The target was a bacterial protein of a plasmid stabilization system, and the binder was a 66-residue minibinder.

Target sequence: MLNLTFHPDLSQEIKSSYDWYQLQAKGLGDDFIKELEPAFKTILALPRTWPKFGANHHRFLLSRFPFSVIYQVHSDNLYVIAIMHNSKNPGYWLKRG

Starting binder sequence: MSKEEKIEELKKELDEAEERQRKFIEYVNRHNVAKSFKSIGIVLRTFVELQGVINEIRRQIRELEQ

This is the structural model for those sequences.
């Protein structure tokens, strides 16, 4: 079973999205965090099933929020690269991996 | 306390907060905490908490420097 690991820049991405949703409605940022948990569990169960996104990445779309989990599958770990808003250009995280 | 002295105190606090964040992320990644010891939700909420402290200290420094 792969280890779940995180790029350090995720902290700011998650914090920023959490704050934005909390400003939109009470508890909405909490809902955003709660959806990430089953998303990671789903990815860990079938790491290579989700669509490829460029040469070395996969993209898992969240169902309720317009965000994607961008990740790499390594021999020993699943490395989360970004929690990207679907409207953004992917260029900003290409250096992370 | 002077403005400059407060900024230096905040920069020291910022360094400590950034070190705490770095150590937390390293610990999570090294020990596979997100799926084996702690729930993924706890890890993610801790990311939010630690980054929030950093962001607030940075905001205070910016206000004093303007």
């Amino acid at each position: 079973m792969l280890n779940l690991t995180f790029h350090p820049d995720l902290s700011q991405e998650i914090k920023s999205s959490y704050d934005w949703y909390q400003l939109q409605a009470k508890g909405l940022g909490d809902d955003f965090i709660k959806e990430l948990e089953p998303a990671f569990k789903t990815i860990l169960a079938l790491p290579r099933t989700w669509p490829k996104f460029g040469a070395n990445h996969h993209r898992f779309l969240l169902s309720r929020f317009p965000f994607s989990v961008i990740y790499q599958v390594h021999s020993d770990n699943l490395y989360v690269i970004a929690i990207m808003h679907n409207s953004k250009n992917p260029g900003y995280w290409l250096k992370r991996g | 306390m002077s403005k400059e002295e407060k900024i230096e105190e905040l920069k020291k606090e910022l360094d400590e907060a950034e070190e705490r964040q770095r150590k937390f992320i390293e610990y999570v990644n090294r020990h596979n905490v997100a799926k084996s010891f702690k729930s993924i939700g706890i890890v993610l909420r801790t990311f939010v908490e630690l980054q929030g402290v950093i962001n607030e200290i940075r905001r205070q420094i910016r206000e004093l420097e303007q």

The target site comprised a strand (N3–F6) and two helical stretches (P8–Y18 and I33–K41). All structures and binding effects described here were computed, not measured. Each mutant was made from, and compared with, the best binder so far, called the template.

## Mutant 1: Q21R

Binder Q21, in helix 1, only grazed target S11. With arginine there, predicted binding was essentially unchanged. R21 remained equally peripheral, and although binder Q51 gained a hydrogen bond to target S11, the starting design stayed the template.

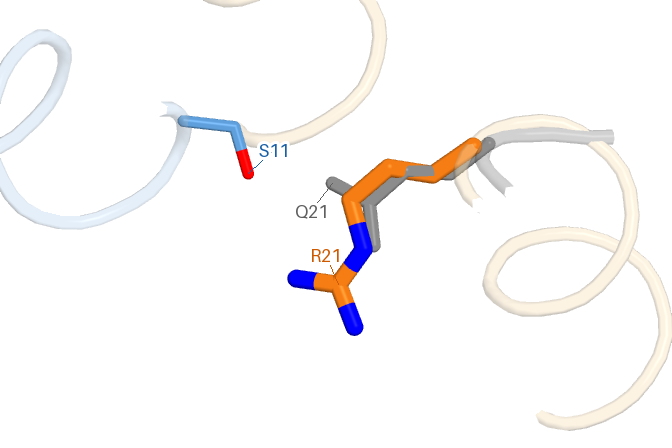
Q21R beside target S11, with the old side chain in gray, the new one in orange and target residues in blue. Here and below, any dashes link polar atoms that lie close in one sampled model; a bond that most other predictions lack is treated as absent in the text.

## Mutant 2: I40T+R45K+Q51P

In binder helix 2, I40 rested against target L4, E37 and F40; R45 touched I33 and formed a salt bridge with D30; and Q51 contacted S11, Q12 and K15, hydrogen-bonding to Q12. The mutant was disfavored by the calculation. T40 kept only target E37, K45 had no stable partner, and P51 lost the hydrogen bond. Reduced nonpolar burial and a helix-straining proline could each have contributed.

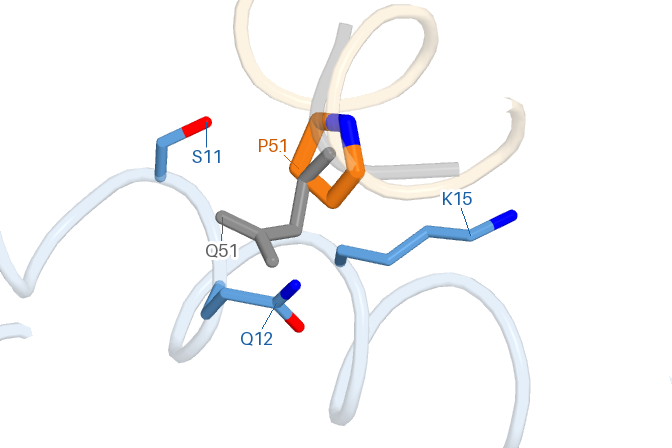
Q51P with target S11, Q12 and K15.

## Mutant 3: Q21R+I25V+Q51S

Binder Q21 skirted target S11, I25 lay against P8, and Q51 spanned S11, Q12 and K15. This combination was superior by the score and became the template. R21 now leaned on target S11, V25 retained P8, and S51 hydrogen-bonded to S11 and the Q12 backbone. The binder F47 backbone also bonded to target S11. Smaller side chains may have let the helices settle closer. Q21R alone had been neutral, but the individual contributions here were unresolved.

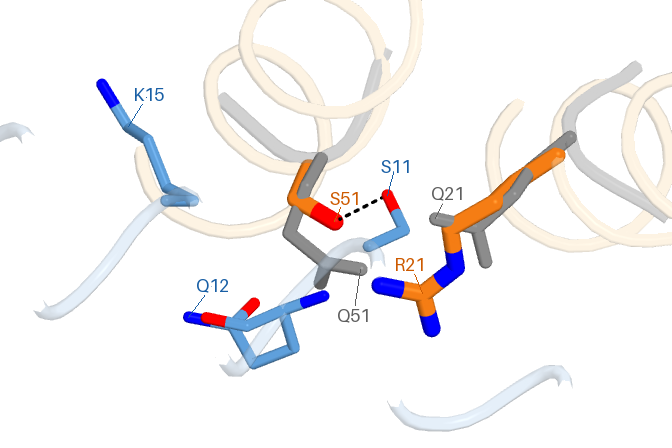
Q51S and Q21R with target S11, Q12 and K15.

## Mutant 4: A34P+L44E+G52E

Binder loop residue A34 touched target L4 and F6, L44 sat among I33, L36 and F40, and G52 brushed K15. By the model, the mutant was far less likely to bind. No reliable complex emerged. Placing a carboxylate in the hydrophobic patch occupied by binder L44 was a plausible cause, though the other mutations were not excluded.

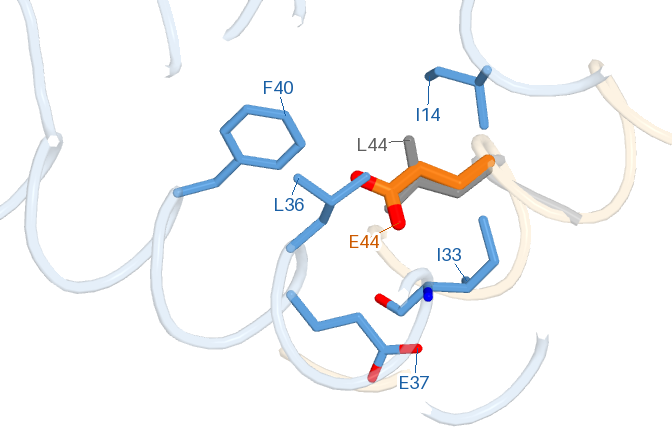
L44E, laid onto the template's pose, with target I14, I33, L36, E37 and F40.

## Mutant 5: V25T+A34G+R45I

Binder V25 contacted target P8, A34 contacted L4 and F6, and R45 reached D30 and I33. Predicted binding was much weaker, and the binder could not be placed with confidence. The mutations added polarity beside a proline, removed a methyl group from the loop and eliminated a positive charge, any of which might have mattered.

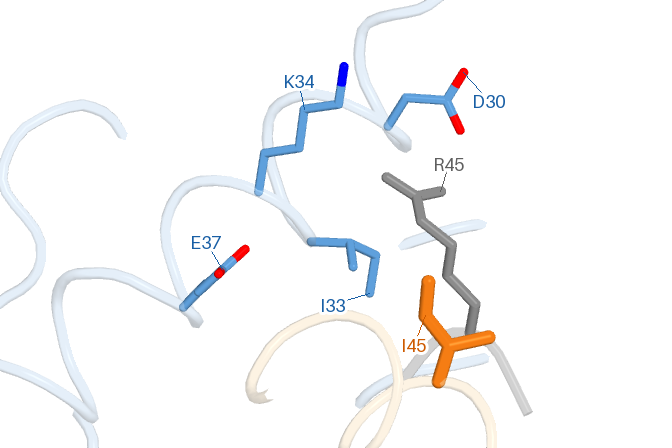
R45I with target D30, I33, K34 and E37.

## Mutant 6: V25Y+N32D+F37V

Binder V25 met target P8, N32 hydrogen-bonded to N3 and the L4 backbone, and F37 lay over E37 and P38. The result was inferior by the score. Y25 made extensive contacts and hydrogen bonds between target F6 and S11, and V37 touched E37 and K41. However, D32 scarcely reached target N3, and binder A34 lost F6. Loosening along the strand may have outweighed the new interactions.

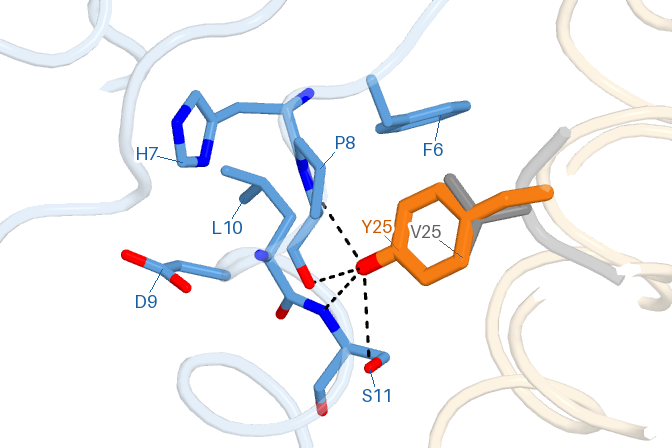
V25Y with target residues F6 through S11.

## Mutant 7: A34S+F47I+N55Q

Binder A34 abutted target L4 and F6, F47 rested on F6 and S11, and N55 hydrogen-bonded to Q12. The calculation strongly disfavored this mutant. S34 shifted toward target L2, N3 and L44, I47 lost F6, and Q55 bonded to D19 instead. Binder N32 also lost its hydrogen bonds to the strand. The pattern suggested that the binder had slipped out of register as its hold on target F6 loosened.

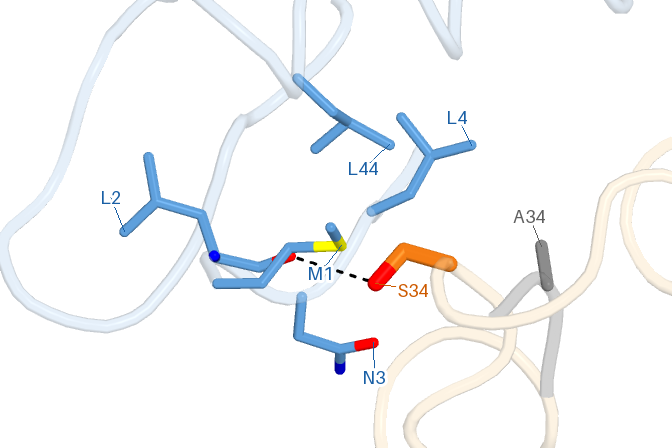
A34S, with the template laid onto the new pose, beside target M1, L2, N3, L4 and L44.

## Mutant 8: V48A

Binder V48, in helix 2, contacted target K15 and Y18. Shortening it left the score about level, and the template was kept. A48 retained target K15 but not Y18, suggesting that the tyrosine contact contributed little.

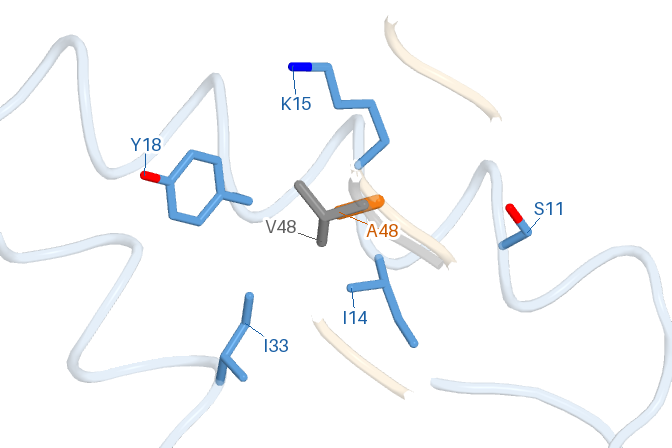
V48A with target S11, I14, K15, Y18 and I33.

## Mutant 9: V28R+F47L+V48E

Binder V28 and F47 both touched target F6, F47 also met S11, and V48 faced K15 and Y18. Binding was far less likely by the model, which found no dependable arrangement. Two nonpolar contact residues had become charged and an aromatic ring was gone, probably compromising hydrophobic packing.

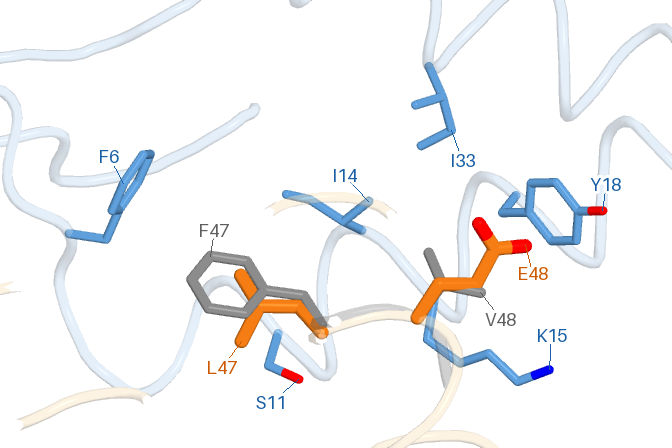
V48E and F47L, laid onto the template's pose, with target F6, S11, I14, K15, Y18 and I33.

## Mutant 10: F47Y

Binder F47 lay against target F6 and S11, with a backbone hydrogen bond to S11. Adding one hydroxyl made predicted binding much weaker. Y47 kept both neighbors but lost that bond, and binder S51 exchanged its two hydrogen bonds for one to the target S11 backbone. These shifts did not fully explain so large an effect; the hydroxyl may have been poorly accommodated in a tight, largely nonpolar space.

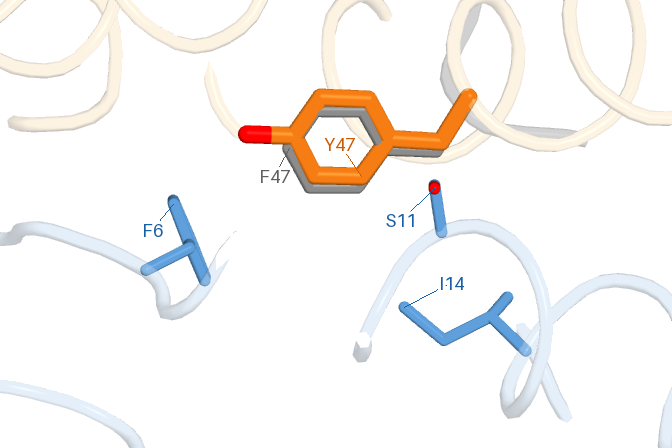
F47Y with target F6, S11 and I14.

## Mutant 11: K35D+L44S+F47Y

Binder K35, in the loop, had only glancing contact with target M1, whereas L44 engaged I33, L36 and F40, and F47 engaged F6 and S11. The mutant was markedly inferior by the score and had no trustworthy docked structure. F47Y had been costly alone, and serine at binder position 44 would be expected to leave the hydrophobic patch underfilled.

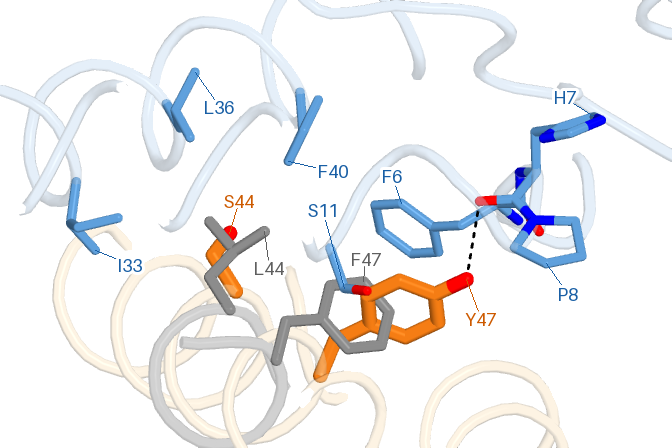
F47Y and L44S with target F6, H7, P8, S11, I33, L36 and F40.

## Mutant 12: K35I+F37M+F47M

Binder K35 grazed target M1, F37 covered E37 and P38, and F47 met F6 and S11. The calculation showed no clear preference, so the template was retained. I35 stayed peripheral, M37 additionally reached target K41, and M47 kept F6 and S11. Flexible, nonpolar methionine apparently could stand in for F47, although the other mutations might have masked a cost.

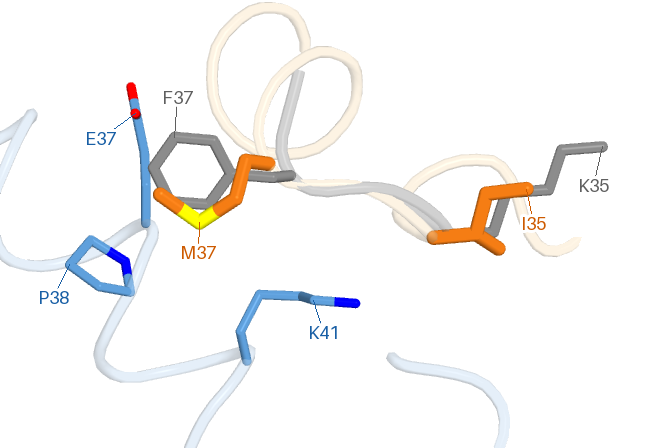
F37M and K35I with target E37, P38 and K41.

## Mutant 13: F47L

Binder F47, which bridged target F6 and S11, was replaced alone with leucine. Predicted binding was weaker. L47 preserved its contact and backbone hydrogen bond with target S11 but no longer reached F6. Together with the tyrosine and methionine results, this suggested a need for both reach and nonpolar character.

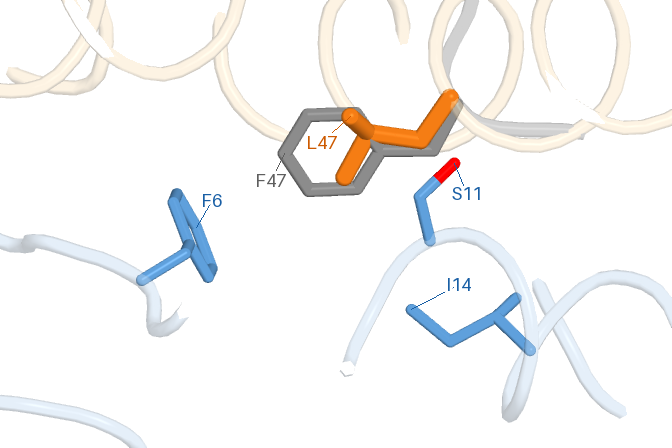
F47L with target F6, S11 and I14.

## Mutant 14: F37R

Binder F37, near the start of helix 2, lay over target E37 and P38. Arginine was favored by the calculation and was carried into the template. R37 contacted target P38 and K41, while binder I40 and a backbone hydrogen bond from K35 also engaged K41. Binder N32 lost its bond to the target L4 backbone. No salt bridge to target E37 appeared, so the benefit more likely came from closer seating around K41.

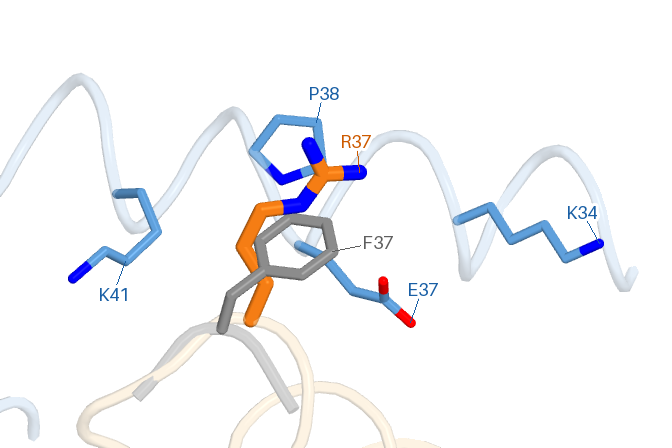
F37R with target K34, E37, P38 and K41.

## Mutant 15: A34N+L44T+R45K

Binder A34 touched target L4 and F6, L44 touched I33, L36 and F40, and R45 now touched only I33. The model rated this mutant far less likely to bind and gave no credible placement. Polar replacements at two hydrophobic contacts were the probable cause, although their effects could not be separated.

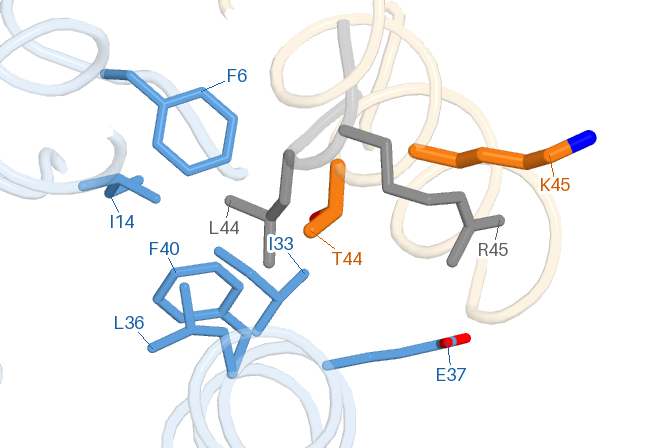
L44T and R45K with target F6, I14, I33, L36, E37 and F40.

## Mutant 16: N29F

Binder N29, in helix 1, contacted target T5 and hydrogen-bonded to the F6 backbone. With phenylalanine, predicted binding was much weaker, and no well-defined complex was obtained. The ring could not replace the amide's hydrogen bond and may also have crowded the strand.

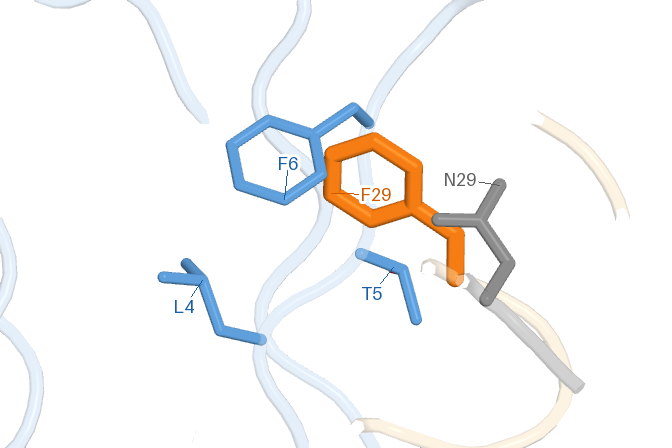
N29F, laid onto the template's pose, with target L4, T5 and F6.

## Mutant 17: G41H

Binder G41, in helix 2, made marginal contact with target E37. Histidine was neither favored nor disfavored by the calculation and was not retained. H41 rested against target E37 and hydrogen-bonded to it, perhaps gaining little because the glutamate could already bond with water.

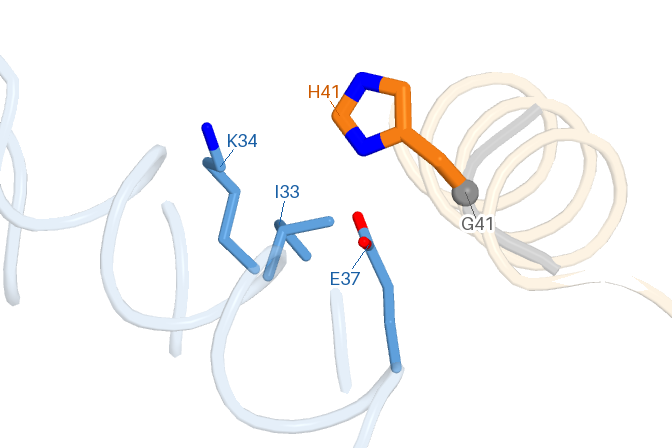
G41H with target I33, K34 and E37.

## Final design and target preferences

The best design, mutant 14, carried Q21R+I25V+F37R+Q51S. It was far superior to the start by the score, and its interface was predicted with confidence.

Final binder sequence: MSKEEKIEELKKELDEAEERRRKFVEYVNRHNVAKSRKSIGIVLRTFVELSGVINEIRRQIRELEQ

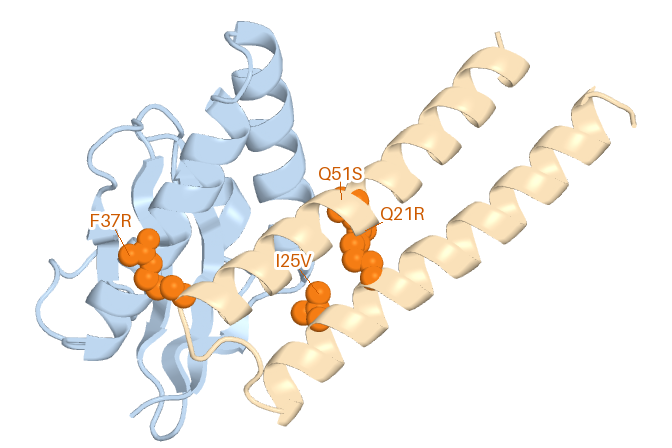
The final complex, with the target in pale blue, the binder in pale orange and side chains differing from the start as orange spheres.

The predictions favored a nonpolar core, with binder V28, A34, I40, L44 and F47 covering target L4, F6, I33, L36 and F40. The clearest single-mutation evidence supported phenylalanine at binder position 47, rather than leucine or tyrosine, and the small hydrogen-bonding N29 against the target strand. Around this core, the calculation favored binder R37 beside target P38 and K41 and, as a group, R21, V25 and S51 along target P8–K15. Binder positions 41 and 48 tolerated histidine and alanine, respectively. The predictions argued against bulk at binder position 29 and against polar or charged residues in the core, although positions 28, 34, 40 and 44 were changed only in combinations. Additional hydrogen bonds did not by themselves ensure stronger predicted binding.